# Reading a Nanobody Interface, One Edit at a Time

A tryptophan stands out on this target's surface: broad, flat and aromatic, on a helix with an acid and a leucine close by. A second helix offers a phenylalanine beside a glutamate. How should a binder meet such a mixture of greasy and charged surface?

The target is tRNA (pseudouridine(54)-N(1))-methyltransferase from Thermoprotei, an enzyme that methylates tRNA. The binder is a nanobody, which meets its target mainly through three loops, CDR1, CDR2 and CDR3. Every structure and every binding outcome here is computed; no laboratory measurement supports any of them.

Target: MISRLFLVKSSTSHTAADFNIKSFASSSGRMDVIARAIISALRLRNNIRKNVTFLGVLEGPPDPPKLIRACGEELHYLPDCEIEIAKILVSLLKGNNVRGFHLERKSFKTIITEFFESSEYAIYYLEKDGVDIRKASFPSDKKLLFILGDHLGLDVESEKWIRDLKIPIISLGPKFYFTSHCITIVNEELDRLKFFS

Starting binder: QVQLQESGGGLVQPGGSLRLSCAASGDISKYILLGWYRQSPGKQRELVATILNGTTTDHVYSVKGRFTISRENAKNAWYLQMNSLKPEDTGVYYCHAVNPNRERSWGQGTQVTVSS

In silico complex, binder last:
């Protein structure tokens, strides 16, 4: 089964556990976007997508950058609700070990450049001006990385970095979807492709 | 696809400086990426600094303000100036380049050791 990676940049999500769980979205710089994206990337009704890795780049205050990595193959359990994921993210930001989750200090530019320079990955940016995902061809011998922005999209500088690298652009159609819904759409389109049989 | 050769590694005390050089066997003026990676003992190779489209530089957080990547097209070379070296900077440093056809080239590596 071909590995899938989802990389979401949050320009506003806090980089410390300095927010109130009871007002998670408003006090965390919209880390709820990251929490929902984790669920969409990794969680099925009764199962975990073992071939999926989620990468969340947090570039909000007070101490950017931080990279959260959630590895499906390491997970035995993953909550299916936003608040329980938020508690995991708080624990990670406090420096605690959580099975299947890793915290690193990497910027968006760094992680994108590392993936681009590796021969193991086919990398795509999700944006409306791209090729229809249903018409795209995906290599069968590479790990597939999909890059997404948060609720604000990517900032101008980050988008310029991607486009200057000539990373191919994939469209999910004419509608503006939540970040988590984009991940679900990509997962479903890939689940339907026979090259995962 | 060019051949790459690093030079300038060695043993240095904490707080010291080194300048790494990467010489290319051919024209690098049109390359998408020119970069430096390092590999510490027991760890994966990691990016240190890069030049995008020959002009835009980026440095990883751990070396920002201490290391500076630069290039010299007339010599088909690029450099890593490393100042205020720390023991955690110890490792094998590799130069790396990606041409317009996305063909990747790696140097052989040069050892940098920071110890008292």
């Amino acid at each position: 089964m071909i590995s899938r990676l989802f990389l979401v940049k949050s320009s506003t999500s806090h980089t410390a556990a300095d927010f109130n769980i009871k007002s998670f979205a408003s006090s965390s710089g919209r880390m709820d976007v990251i929490a929902r994206a984790i669920i969409s990337a990794l969680r099925l009704r009764n199962n975990i997508r073992k071939n999926v890795t989620f990468l969340g780049v947090l570039e909000g205050p007070p101490d950017p950058p931080k990279l959260i990595r959630a590895c499906g193959e390491e997970l035995h359990y993953l909550p299916d609700c936003e608040i329980e994921i938020a508690k995991i993210l708080v624990s990670l930001l406090k420096g605690n070990n959580v099975r299947g989750f890793h915290l690193e200090r990497k910027s968006f530019k760094t992680i994108i450049t590392e993936f681009f320079e590796s021969s193991e990955y086919a990398i795509y940016y999700l944006e409306k001006d791209g090729v229809d995902i249903r018409k795209a061809s995906f290599p069968s011998d590479k790990k597939l990385l999909f890059i997404l922005g948060d609720h604000l999209g990517l900032d101008v500088e980050s988008e310029k970095w991607i486009r200057d690298l000539k990373i191919p652009i994939i469209s999910l159609g004419p509608k503006f979807y939540f970040t988590s819904h984009c991940i679900t759409i990509v997962n479903e389109e890939l689940d339907r492709l026979k090259f995962f049989s | 696809q060019v051949q790459l050769q690093e030079s300038g590694g060695g043993l240095v005390q904490p707080g010291g400086s080194l300048r790494l050089s990467c010489a290319a066997s051919g024209d690098i003026s049109k390359y998408i990426l020119l970069g430096w990676y390092r590999q510490s003992p027991g760890k994966q190779r990691e990016l240190v600094a890069t030049i995008l489209n020959g002009t835009t530089t980026d440095h990883v957080y751990s070396v920002k303000g201490r290391f500076t990547i630069s290039r010299e097209n007339a010599k088909n070379a690029w450099y890593l100036q490393m100042n205020s070296l720390k023991p955690e900077d110890t490792g094998v440093y590799y130069c790396h380049a990606v041409n317009p056809n996305r063909e990747r080239s790696w140097g052989q590596g040069t050892q940098v050791t920071v110890s008292s």

Residues are numbered sequentially along each chain. Each candidate edits the running best, which at first is the starting binder.

## L33K and R102W

What happens if CDR1's leucine becomes a lysine while CDR3's arginine becomes a tryptophan? The candidate is predicted to bind far more weakly, so the running best stays. Before the edits, L33 lies against the target's F116, E117 and L165, and R102 against F116. Afterwards the model finds no placement it trusts. Lysine's charge is probably costly to bury beside F116 and L165.

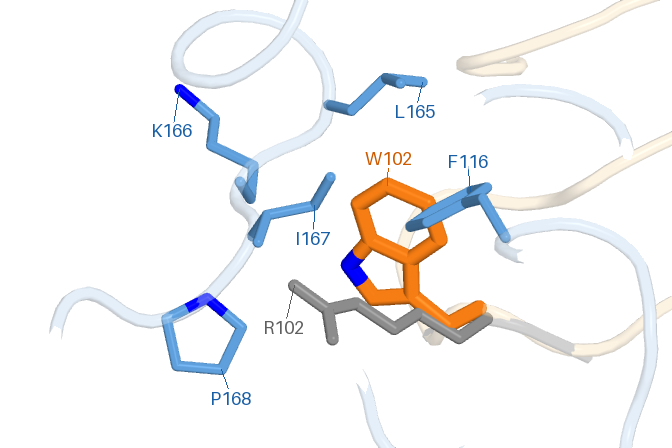
Close-up of R102W near the target's F116, L165 and K166, laid onto the earlier pose; old side chain gray, new one orange, target residues blue. Dashes in these pictures mark polar contacts in a single prediction; the text counts only contacts that most of the models share.

## I32L and L52E

Can CDR1 take a leucine for its isoleucine while CDR2 swaps a leucine for a glutamate? This is expected to reduce affinity by a large margin, and neither edit is kept. I32 had touched the target's F116 and L165; L52 had covered W161, D164 and L165. No reliable pose replaces those contacts. A likely problem is E52's negative charge so close to D164, another acid.

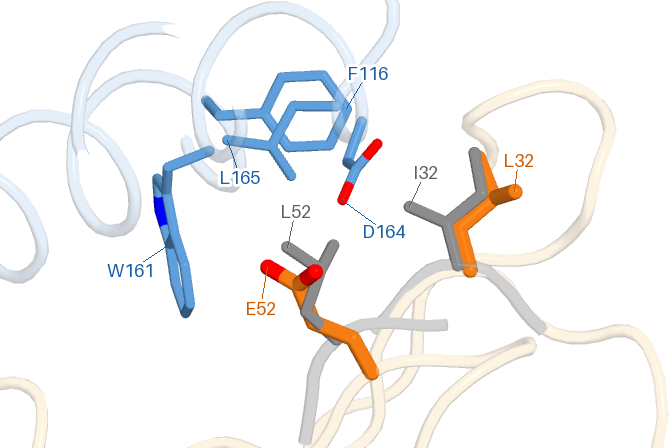
Close-up of L52E and I32L near the target's F116, W161, D164 and L165, laid onto the earlier pose.

## L33F, N53T and R104N

Would an aromatic ring suit position 33, with threonine at 53 in CDR2 and asparagine at 104 in CDR3? The prediction is strongly deleterious, and the starting binder remains the running best. L33 had met the target's F116, E117 and L165, N53 had only grazed D164, and R104 had hydrogen-bonded to the backbone of F116 and E117. The new interface cannot be placed with confidence. Phenylalanine may simply be too bulky for leucine's place.

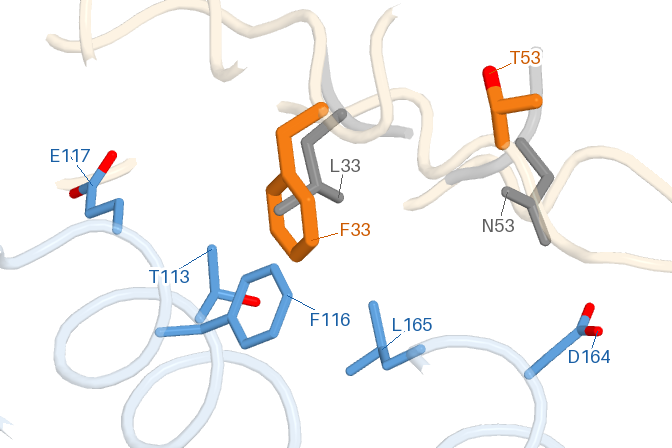
Close-up of L33F and N53T near the target's T113, F116, E117, D164 and L165.

## T56A, V98A and N99D

What if CDR2 trades a threonine for alanine, while CDR3 trims a valine to alanine and turns an asparagine into aspartate? This candidate is predicted to bind more tightly, and all three edits carry forward. On paper the edited positions lose contact: T56 had touched the target's W161 and V98 its E117, whereas A56 has no steady contact and A98 only a slight one with F116. Position 99 touches nothing steadily before or after. Elsewhere, N53 now rests on D164 and R102 hydrogen-bonds to the backbone of Y121. Perhaps less bulk lets the loops settle better, but the three edits cannot be separated.

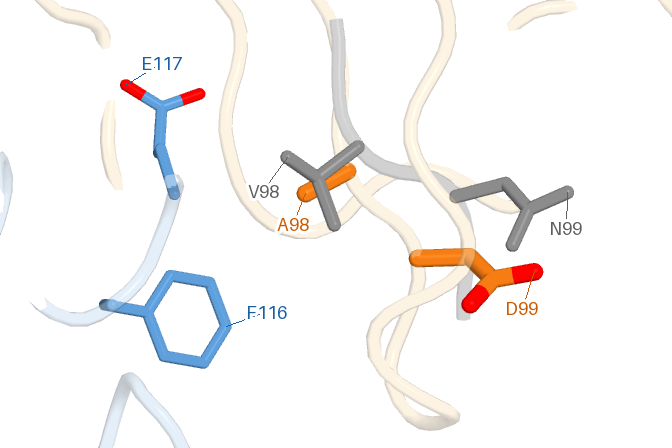
Close-up of V98A and N99D near the target's F116 and E117.

## L33F and R102Y

Do two aromatic rings, one in CDR1 and one in CDR3, serve the new running best? It comes out far behind in the prediction, and both edits are dropped. L33 had been touching the target's T113, F116 and E117; R102 had paired contact with F116 with a hydrogen bond to Y121's backbone. The model no longer commits to a pose. Tyrosine lacks arginine's charge and reach, which may cost the bond to Y121.

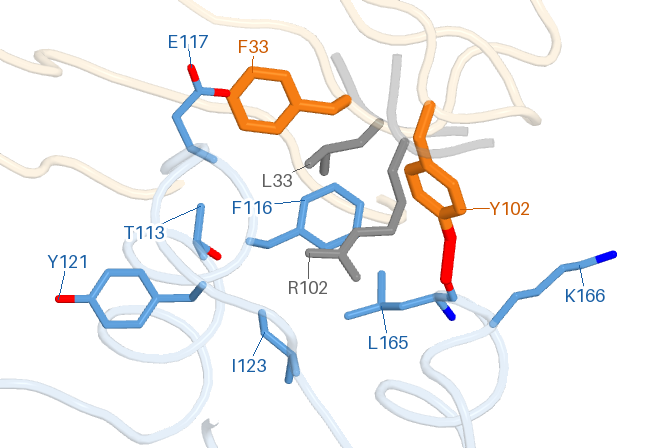
Close-up of L33F and R102Y near the target's T113, F116, E117 and Y121.

## H59N and R102I

Could asparagine stand in for CDR2's histidine while isoleucine replaces CDR3's arginine? The pair is expected to reduce affinity greatly, so the running best is unchanged. H59 had lain against the target's K109, T110 and W161 and hydrogen-bonded to T110, while R102 held F116 and the backbone of Y121. No dependable arrangement emerges with the edits. Isoleucine's side chain cannot hydrogen-bond at all, a plausible part of the loss.

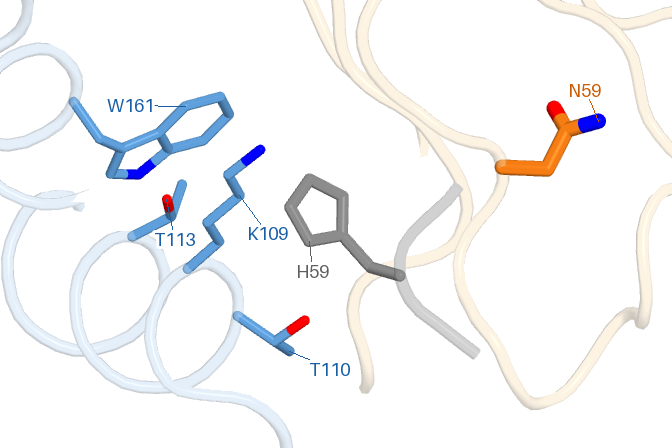
Close-up of H59N near the target's K109, T110, T113 and W161, laid onto the earlier pose.

## N53S and P100A

Is there something to gain from a smaller polar residue in CDR2 and an alanine in place of CDR3's proline? The prediction is beneficial, and both edits join the running best. N53 had touched and hydrogen-bonded to the target's D164; S53 keeps the touch but not the bond. A100 now rests on K166, which P100 had only grazed. D58 gains a hydrogen bond to T110's backbone, while Y37 loses its bond to E117. With gains and losses on both sides, the contacts do not clearly explain the improvement.

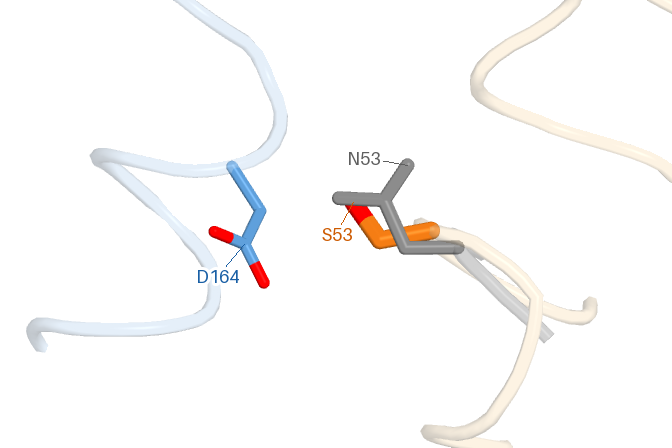
Close-up of N53S near the target's D164.

## I32R, L33A and T57I

How does CDR1 fare with arginine and alanine side by side, and CDR2 with isoleucine at 57? The candidate is predicted to bind much more weakly, and the running best holds. The binder shifts on the target. R32 touches F116 where I32 had touched L165, and A33 keeps only E117 of L33's contacts with T113, F116 and E117. T57's faint touches on K109 and W161 vanish, and L52 and S53 both leave D164. Alanine is probably too small to cover what leucine covered.

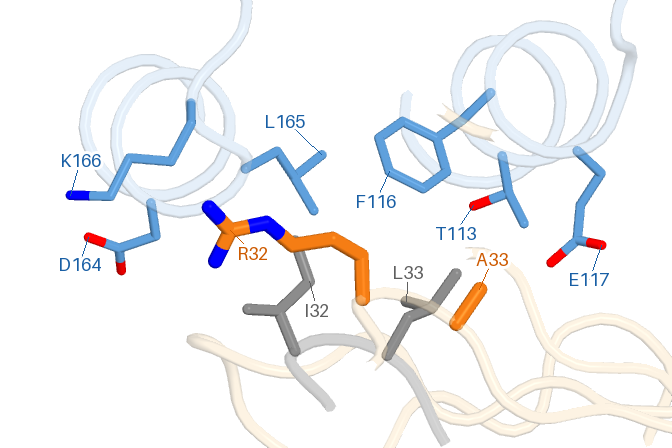
Close-up of L33A and I32R near the target's T113, F116, E117 and L165.

## R102Q and R104S

Can CDR3 give up both arginines for uncharged polar residues? Affinity is expected to fall sharply, and neither edit is kept. R102 had hydrogen-bonded to the backbone of the target's F115, F116, S118 and Y121; Q102 keeps only the bond at F116. R104 had formed a salt bridge with E117, which S104 scarcely meets. The pose moves too, and L33 leaves T113. The shorter glutamine likely cannot span arginine's set of bonds.

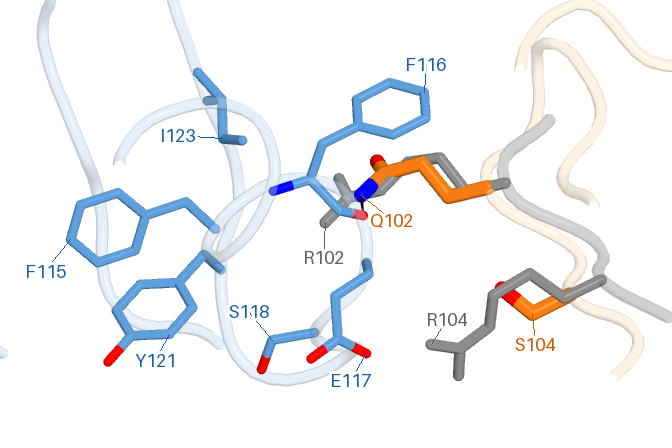
Close-up of R102Q and R104S near the target's F115, F116, E117, S118 and Y121.

## L52W and R102Y

Might a large aromatic in CDR2 suit the target's own tryptophan, with tyrosine at 102 in CDR3? This comes out far behind in the prediction, leaving the running best in place. L52 had rested on W161, D164 and L165, and R102 had bonded to four backbone positions from F115 to Y121. Neither set of contacts survives in a pose the model trusts. Tryptophan may be too large for the space leucine filled.

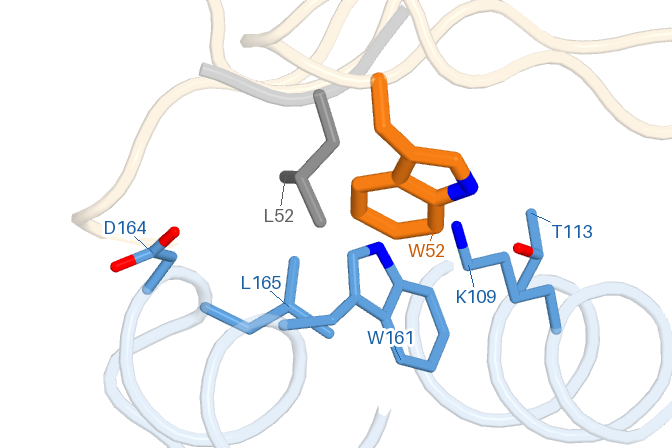
Close-up of L52W near the target's K109, T113, W161, D164 and L165.

## S53N and T57M

What if asparagine returns to position 53, joined in CDR2 by a methionine at 57? The candidate is predicted to bind more weakly, though not drastically so, and it is set aside. Yet its contacts look richer. N53 hydrogen-bonds to the target's W161 and D164, where S53 had only touched D164, and M57 reaches K109, T110 and T113. In exchange, L33 and L47 leave T113. The contact list does not explain the result.

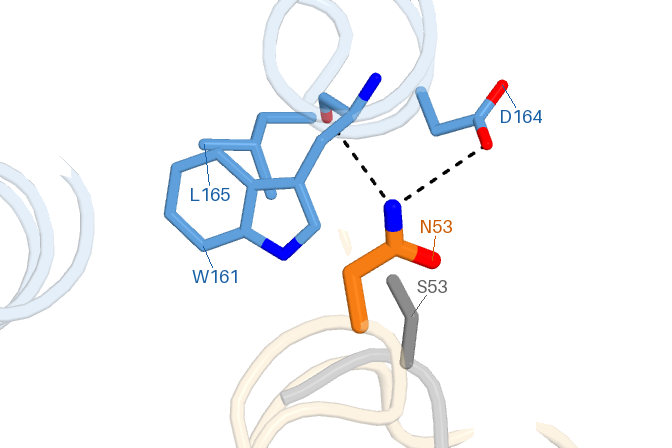
Close-up of S53N near the target's W161, D164 and L165, with the old binder laid onto the new pose.

## T50Q, A98V and D99E

Do slightly larger side chains help at three places, one in CDR2 and two in CDR3? The prediction is heavily deleterious, and none of the edits is adopted. All three original residues had made only faint contact: T50 with the target's T113 and W161, A98 with F116 and E117, D99 with F116. The enlarged set yields no credible pose. Added bulk in a close-fitting region is a possible cause.

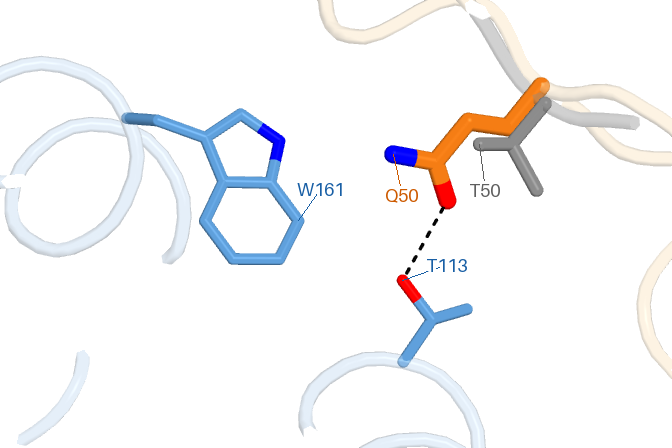
Close-up of T50Q near the target's T113 and W161.

## L33D and L52F

Could CDR1 carry an acid at 33 while CDR2 carries a phenylalanine at 52? Together they are expected to reduce affinity by a wide margin, so both leucines stay. L33 had touched the target's T113, F116 and E117; L52 had covered W161, D164 and L165. The model cannot settle the altered binder. Aspartate near E117 probably brings two negative charges together.

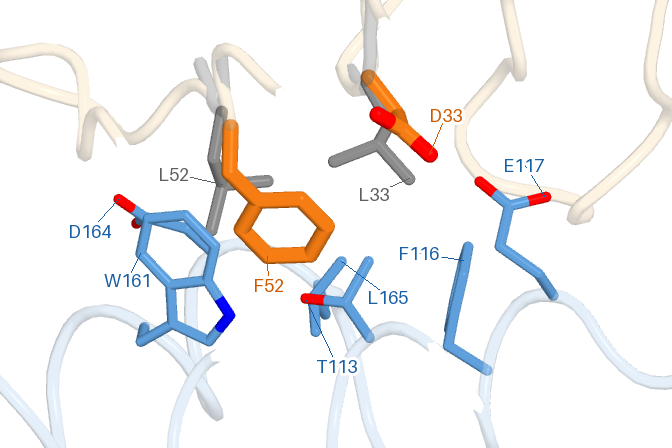
Close-up of L52F and L33D near the target's F116, E117, W161 and D164, laid onto the earlier pose.

## L52W, A98L and R102T

Does tryptophan at 52 work better with leucine at 98 and threonine at 102, both in CDR3? The candidate is predicted to bind far more weakly, and the running best continues. It gives up L52's contacts with the target's W161, D164 and L165, A98's light touches on F116 and E117, and R102's backbone bonds. No convincing pose takes their place. Threonine is much shorter than arginine and probably cannot reach the same partners.

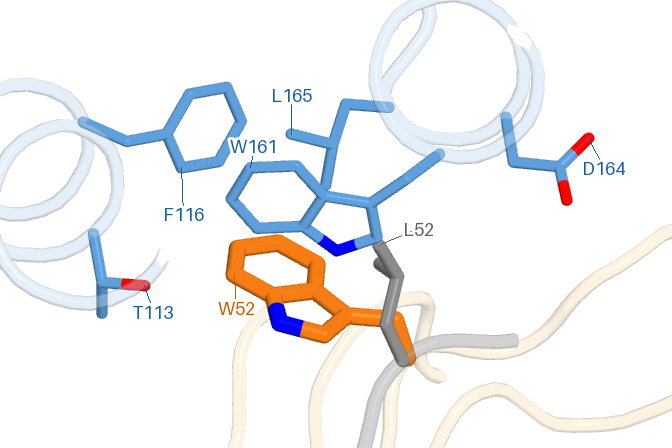
Close-up of L52W near the target's T113, F116, W161, D164 and L165.

## L52P and T57K

How does CDR2 respond to a proline at 52 and a lysine at 57? Very poorly, in the prediction: the pair is strongly deleterious and is discarded. L52 had rested on the target's W161, D164 and L165, while T57 had brushed K109 and W161. The new loop has no trustworthy placement. K57 would bring a positive charge towards K109, which carries the same charge.

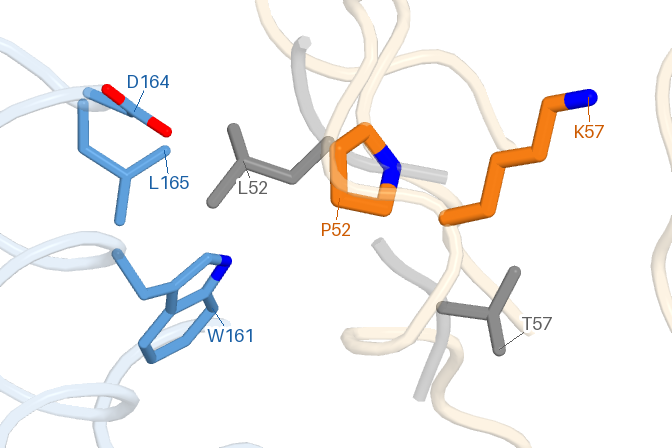
Close-up of L52P and T57K near the target's W161, D164 and L165.

## L52T and R104S

What about a small polar residue at 52 in CDR2, with serine at 104 in CDR3? This candidate is predicted to bind more tightly, and both edits enter the running best. T52 still touches the target's W161 and D164 and adds a hydrogen bond to D164, though it leaves L165. S104 loses R104's salt bridge with E117 but keeps a hydrogen bond there. I32 now reaches F116 and K166, and L33 reaches L165. Threonine's polarity seems to suit D164, although the edits were not tested apart.

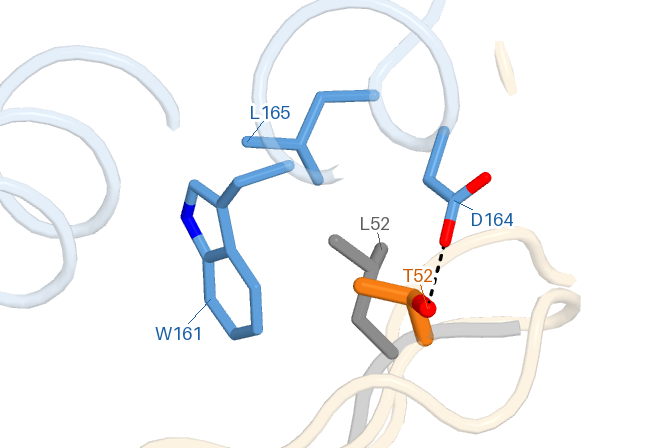
Close-up of L52T near the target's W161, D164 and L165.

## T57S, A98V and R102Q

Can the running best absorb a serine at 57 in CDR2, with valine at 98 and glutamine at 102 in CDR3? It comes out far behind in the prediction, and all three edits are rejected. T57's backbone hydrogen bond to the target's K109 disappears. V98 gains contact with F116, but Q102 touches only F116, without R102's backbone bonds or its contact with I123. The pose shifts, and T52 loses D164. Losing arginine's several bonds is the likeliest cost.

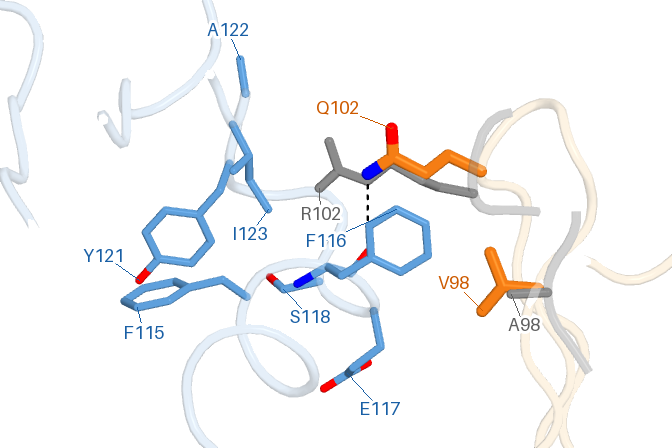
Close-up of R102Q and A98V near the target's F115, F116, S118, Y121 and I123.

## The overall best

The best design is the running best with L52T and R104S in place. It also carries N53S, T56A, V98A, N99D and P100A, and it is predicted to bind far more tightly than the starting binder.

Best design: QVQLQESGGGLVQPGGSLRLSCAASGDISKYILLGWYRQSPGKQRELVATITSGTATDHVYSVKGRFTISRENAKNAWYLQMNSLKPEDTGVYYCHAADANRESSWGQGTQVTVSS

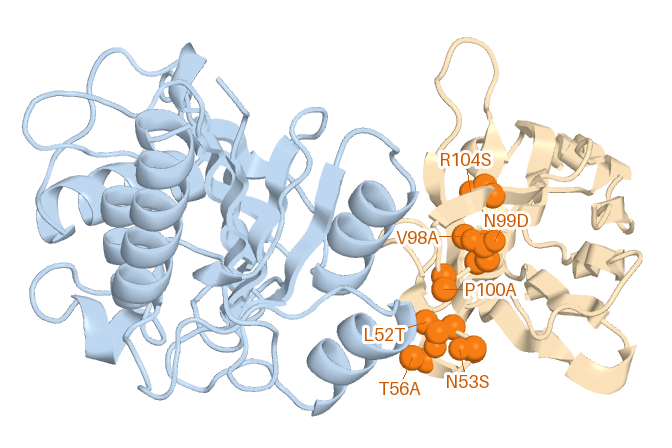
The whole complex, target pale blue and binder pale orange, with side chains that differ from the start as orange spheres.

## What this target wants from a binder

The predictions favor a long arginine at binder position 102, where it lies on the target's F116 and hydrogen-bonds to the backbone of F115, F116, S118 and Y121. Tryptophan, tyrosine, isoleucine, glutamine and threonine all fall behind there, though always alongside other edits.

In CDR1, they favor greasy, mid-sized residues: I32 and L33 against F116 and L165. At 33, lysine, aspartate, phenylalanine and alanine all appear in weaker candidates, so charge, extra bulk and too little bulk are all suspect, if unproven singly.

In CDR2, they favor a small polar residue at 52, where threonine meets W161 and D164. Avoid glutamate, proline and large aromatics there. Small residues at 53 and 56 also belong to the best design, as does threonine at 57, whose four tested replacements all sit in weaker candidates. D58, never edited, bonds to T110.

Near E117, H96 and S104 supply hydrogen bonds. Serine at 104 appears in both a stronger and a weaker candidate, so its value seems to depend on its companions. At 98, alanine looks safer than valine or leucine. Overall, the predictions favor compact loops, greasy contact with F116 and L165, and polar groups matched to D164, E117 and the exposed backbone.